Mutations in a minibinder against an L,D-TPase catalytic domain

The target is an L,D-TPase catalytic domain-containing protein from Verrucomicrobiota.

Target sequence: MIDAALQKLRETCNRLDIRPTPNVILVSTADQRAAVLQNGPNYAPAELFTISTSRFGIGQKQGSRKTPTGLHRIAEKFGDDLPSGAIFKGRKVIGQITPKNPNAEIAHRILWLDGLEDGLNKGGNVDSHDRYIYIHGIGDESTLGQPASQGCIHMAAHDLIPLCDKLSVGSLVLIGQFQLPHRAALD

Starting binder sequence: MATDEDFERFMVEAYRLRKLGTPAARRAILRIVRDFERQHGEGQLVELANRETGEFEELIEEAAR

Predicted structure:
Amino acid sequence: MIDAALQKLRETCNRLDIRPTPNVILVSTADQRAAVLQNGPNYAPAELFTISTSRFGIGQKQGSRKTPTGLHRIAEKFGDDLPSGAIFKGRKVIGQITPKNPNAEIAHRILWLDGLEDGLNKGGNVDSHDRYIYIHGIGDESTLGQPASQGCIHMAAHDLIPLCDKLSVGSLVLIGQFQLPHRAALD
Amino acid sequence: MATDEDFERFMVEAYRLRKLGTPAARRAILRIVRDFERQHGEGQLVELANRETGEFEELIEEAAR
Repeated sequence: MIDAALQKLRETCNRLDIRPTPNVILVSTADQRAAVLQNGPNYAPAELFTISTSRFGIGQKQGSRKTPTGLHRIAEKFGDDLPSGAIFKGRKVIGQITPKNPNAEIAHRILWLDGLEDGLNKGGNVDSHDRYIYIHGIGDESTLGQPASQGCIHMAAHDLIPLCDKLSVGSLVLIGQFQLPHRAALD
Repeated sequence: MATDEDFERFMVEAYRLRKLGTPAARRAILRIVRDFERQHGEGQLVELANRETGEFEELIEEAAR
């Protein structure tokens, strides 16, 4: 199951003449889950996370509010030195989640993605970075597990904050409709 | 009321104009905002915009400079 996503990752990296990074994220829009794999290039199944991608489906174009597919990298990280609960507008901290203000559209951490595939998610009107496509936290986590965003990838704070501690700028992120196992494979 | 398709067409044109980057293109962005609001209702762009990325707000702030 995860082997198909890894095969896609390796084939895409080979075509682009780039080396797979030690840690990678595999984002399944079909499953509304992400797999984080470590110890590349022989990656072991490590951790599966519930996420949310666009309620409008997959798509590459600016303004479409769809989640772009293909190979990306983490271009920049925001919030690393902050406690949980930071509220962002764009990439700037504007406040803190409280009982009186519990809902934030962007919270905790931001991983800003950069597309690596010219004409699919890089350049022209299909550039994921110009579209401000992030992996980020959200205040109301009840939507996780089903498509609810307007293009970004939502993650729970409990998952995202430790993940950001592990991932460096440049780490690869593959987004697609591949299937993931129900849990990390033990066999 | 604007549809999601109306909004998508608006954003495609707005980003095309943003990439031109000229003062005339920036003025055109502000004009199509006003036209959209007149046709579909005041506040419709804000309601439909992707607030989580801030892309609409950044587009407008850049155009207004």

All structures and binding outcomes described here are model predictions, not measurements.

Round 1 applies E47K/R51I to the starting design, the first reference. Binder Glu47 has no stable target contact, while loop residue Arg51 forms a salt bridge with target Glu105. The pair is predicted to be tolerated, with essentially no change. Lys47 stays free and Ile51 only grazes target Glu105 and Gln150, so the bridge appears dispensable. The reference is unchanged.

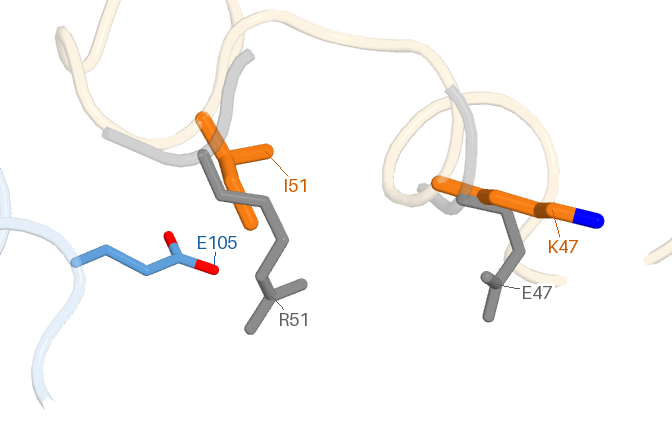
E47K/R51I near target Glu105, with old side chains gray, new ones orange and target residues blue. The close-ups each come from a single predicted structure, whose polar contacts are dashed; the text goes by what most predictions agree on, which may be fewer bonds.

Round 2 tests E55D in helix 4, where binder Glu55 rests against target Tyr132. The predicted effect is negative, and the mutation is dropped. The model cannot place the variant reliably. Aspartate keeps the charge but is shorter, which may suit this site less well in the present background.

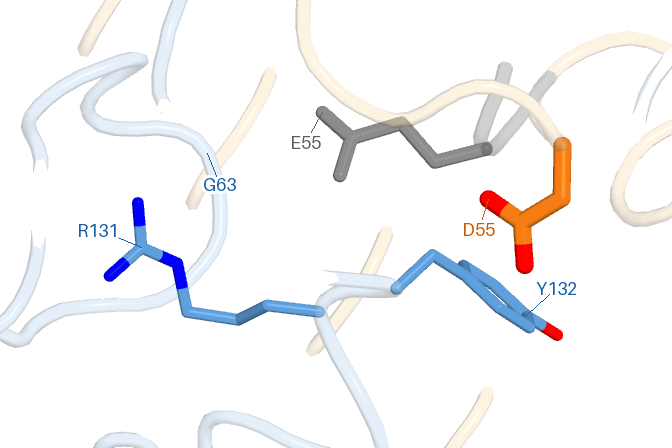
E55D overlaid on the reference pose, with target Gly63, Arg131 and Tyr132.

In round 3, D4E lengthens a helix 1 side chain that pairs with target Arg65. The predicted effect is neutral, so the reference stays. Glu4 keeps the salt bridge, suggesting that either acid serves, while contacts elsewhere shift without net benefit.

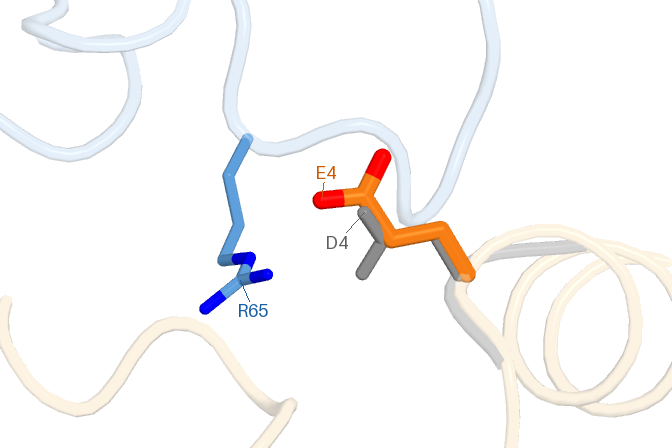
D4E beside target Arg65, with the old binder overlaid on the new pose.

Round 4 introduces V12T/Y15N in helix 1, where binder Val12 brushes target Gln62 and Tyr15 lies against it. The variant is far more likely to bind, by the model, and becomes the reference. Thr12 meets target Asn125, and Asn15 keeps the Gln62 contact while hydrogen-bonding to target Asp130. Binder Arg18 also gains a salt bridge to Asp130. Small polar side chains plausibly fit this polar surface better, although the two contributions cannot be separated.

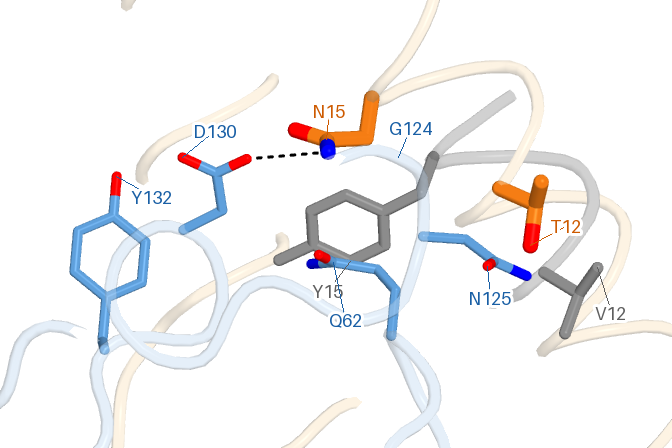
V12T/Y15N with target Gln62, Asn125 and Asp130.

Round 5 makes R51P at a binder loop position whose backbone now hydrogen-bonds to target Gln150. The mutation is predicted to be advantageous and is carried forward. Pro51 sits against Gln150, and its ring may hold the loop in a suitable shape. That would fit the neutral result of the earlier pair containing isoleucine, which restrains the backbone less.

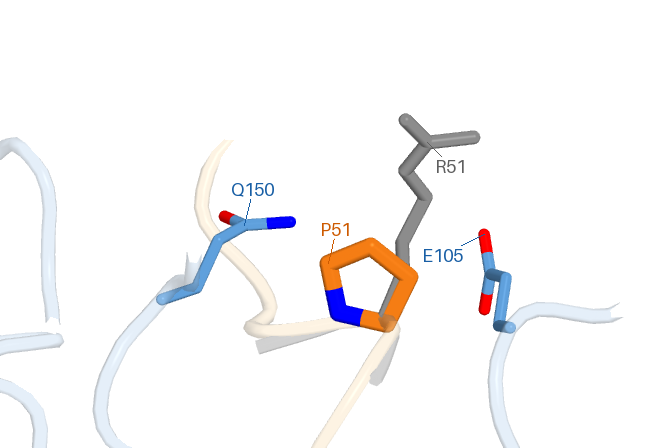
R51P with target Glu105 and Gln150.

Round 6 combines L48F/E55Y. Binder Leu48, in helix 3, lightly touches target Arg65, and Glu55 contacts target Tyr132. The predicted effect is strongly negative, and both are discarded. Phe48 and Tyr55 lie against those same partners, but binder Thr12 and Asn15 lose their packing on target Asn125 and Gln62. The added bulk may displace helix 1, or the lost acid at 55 may matter.

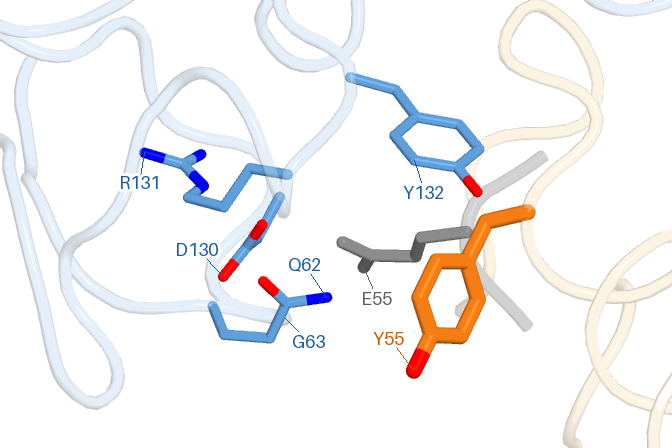
E55Y with target Gln62, Asp130, Arg131 and Tyr132.

In round 7, K19I/E55V replaces binder Lys19, a helix 1 salt-bridge partner of target Asp130, and Glu55, which leans on target Tyr132. By the model, the variant is much less likely to bind, and it is not kept. No dependable pose emerges. Either hydrophobic replacement could be responsible, since each removes a charge facing a polar surface.

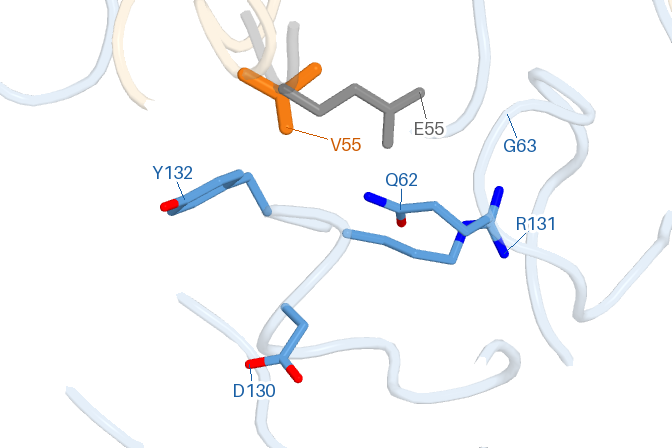
E55V with target Gln62, Asp130, Arg131 and Tyr132.

Round 8 reverses two charges with E52K/E58R. Binder loop residue Glu52 hydrogen-bonds to target His136, His154 and the Gln150 backbone, and touches Cys152. Glu58, in helix 4, pairs with target Arg91 and contacts Tyr132. The pair is predicted to be severely damaging and is rejected. The pose is unresolved, but lysine cannot accept hydrogen bonds from the histidines as glutamate can, and Arg58 would probably repel Arg91.

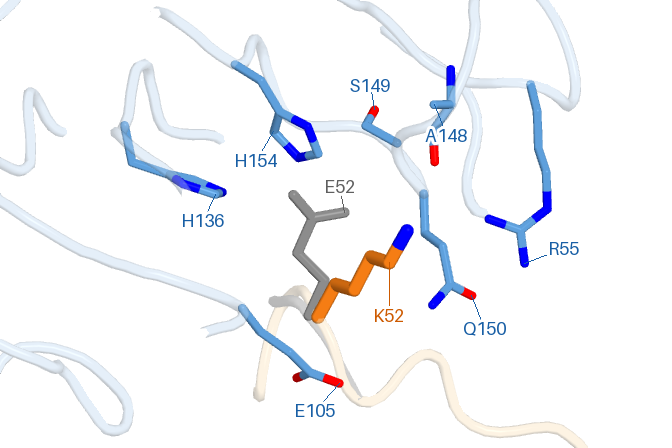
E52K overlaid on the reference pose, with target His136, Gln150 and His154.

Round 9 tests V33A in helix 2, at a binder position with no lasting target contact. The predicted effect is negative, and valine is retained. Ala33 also stays clear of the target, and the small contact shifts elsewhere offer no clear explanation. The smaller side chain may weaken the binder's own packing.

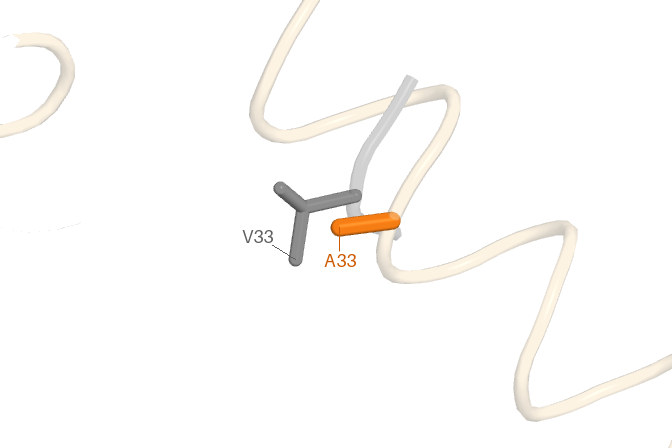
V33A, with no target residue near enough to show.

Round 10 applies N50E/E58P. Binder loop residue Asn50 touches target Arg65 and hydrogen-bonds to the Gln150 backbone, while Glu58 engages target Arg91 and Tyr132. The variant is far less likely to bind, by the model, and is set aside. Its placement is uncertain. Glutamate lacks asparagine's side-chain hydrogen-bond donor, while proline removes the acid facing Arg91 and may distort helix 4.

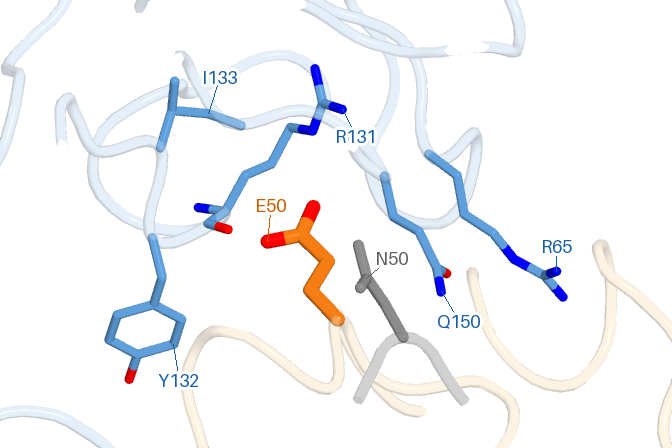
N50E with target Arg65, Tyr132 and Gln150.

In round 11, N50P/E52H alters two binder loop residues that bond to the target Gln150 backbone, with Glu52 also reaching target His136 and His154. The predicted effect is sharply negative, leaving the reference in place. The model settles on no reliable arrangement. Proline cannot donate a hydrogen bond and histidine lacks the carboxylate, so either could undo the loop's polar network.

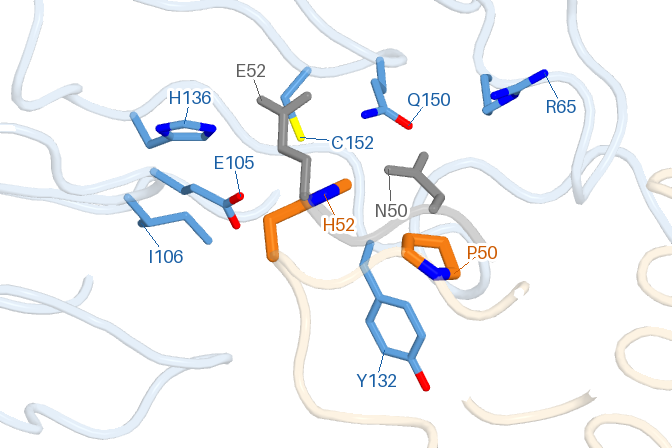
N50P/E52H with target Arg65, His136, Gln150 and Cys152.

Round 12 makes N50D/T53S in the same binder loop, where Asn50 contacts target Arg65 and Gln150, and Thr53 rests on target Tyr132. Although conservative, the pair is predicted to be highly damaging and is dropped. The pose is again uncertain. Aspartate, like the other replacements at 50, lacks the side-chain amide, and serine lacks a methyl group that may pack against the tyrosine.

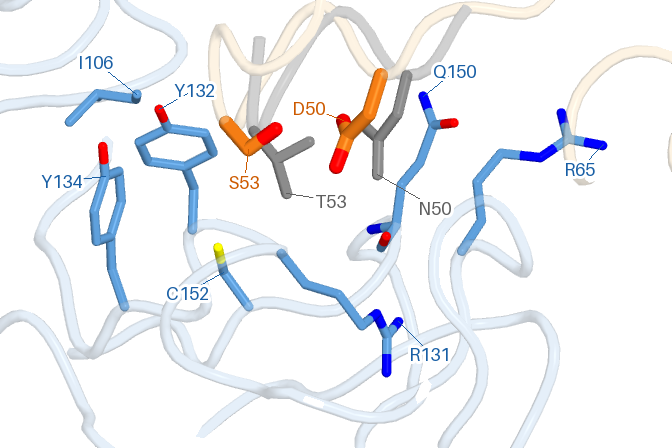
N50D/T53S with target Arg65, Tyr132 and Gln150.

Round 13 tests K19I/E62I. Binder Lys19 forms its salt bridge with target Asp130, and Glu62, in helix 4, only skims target Tyr132. A large negative effect is predicted, and neither mutation is kept. Ile19 scarcely reaches Asp130, and Ile62 has no stable contact. The lost bridge is a plausible cause shared with round 7, though K19I is not tested alone.

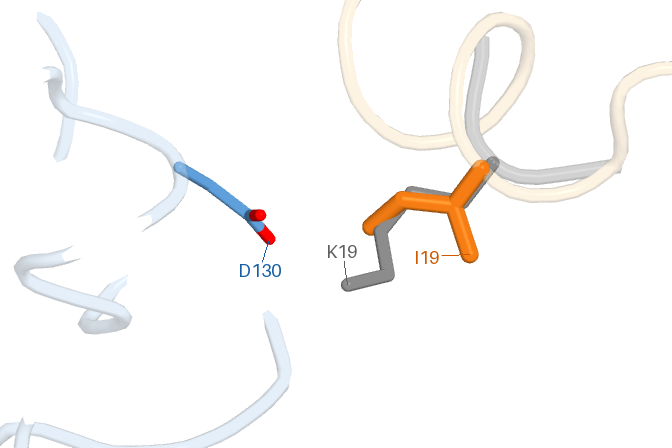
K19I with target Asp130.

Round 14 combines H40F/E55D. Binder His40, in helix 2, makes no regular target contact, and Glu55 lies on target Tyr132. The variant is more likely to bind, by the model, and becomes the reference. Phe40 remains off the interface. Asp55 keeps the Tyr132 contact and adds a hydrogen bond to target Gln62, while binder Glu8 gains one to target Asn125. Since E55D alone was unfavorable in round 2, the gain may come from Phe40, the mutations adopted in between, or their combination with Asp55.

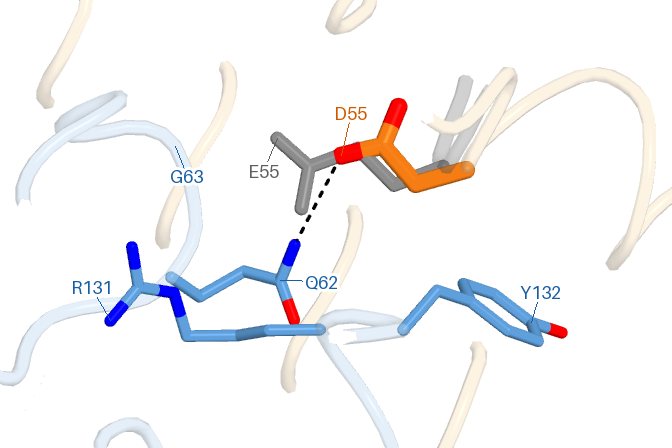
E55D with target Gln62, Gly63, Arg131 and Tyr132.

Round 15 applies R27E/A64R to binder Arg27 in helix 2 and Ala64 in helix 4, neither of which holds a target contact. The pair is predicted to be very damaging and is discarded. Both new residues also stay off the target. Binder Glu57 gains a salt bridge to target Lys89, and binder Leu48 loses a backbone hydrogen bond to target Arg65, but these shifts do not readily explain so large an effect.

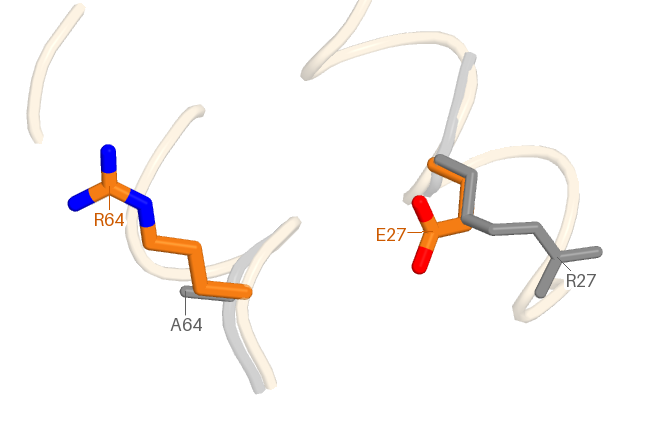
R27E/A64R with the old binder overlaid on the new pose and no target residue within range.

The best design is the round 14 reference, carrying V12T/Y15N/H40F/R51P/E55D. It has a confidently modelled interface and is far more likely to bind than the starting design, by the model.

Final binder sequence: MATDEDFERFMTEANRLRKLGTPAARRAILRIVRDFERQFGEGQLVELANPETGDFEELIEEAAR

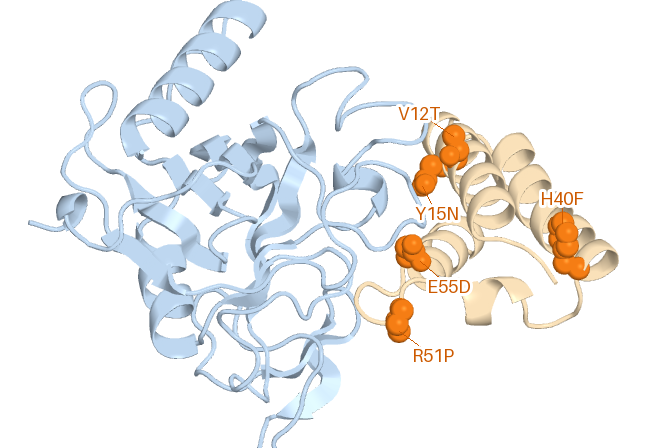
The final complex, with the target pale blue, the binder pale orange and side chains that differ from the start as orange spheres.

The predictions favor a largely polar interface, although most evidence comes from paired mutations. On binder helix 1, they favor small polar residues at 12 and 15, facing target Asn125 and Asp130, with Glu8 bonding to Asn125. Basic residues at 18 and 19 pair with target Asp130, and Lys19 also reaches target Asp127. In the binder loop, the preferred set is an amide at 50 and proline at 51 against target Gln150, glutamate at 52 for target His136 and His154, and threonine at 53 on target Tyr132. Helix 4 is best served by an acid at 55 near target Gln62 and Tyr132, with its length apparently depending on context, and glutamate at 58 for target Arg91.

The model disfavors variants with hydrophobic or aromatic replacements at binder positions 19 and 55, substitutions at 50 or 52, or loss of the acid at 58. Positions away from the target also need care, since both V33A and R27E/A64R lower predicted binding.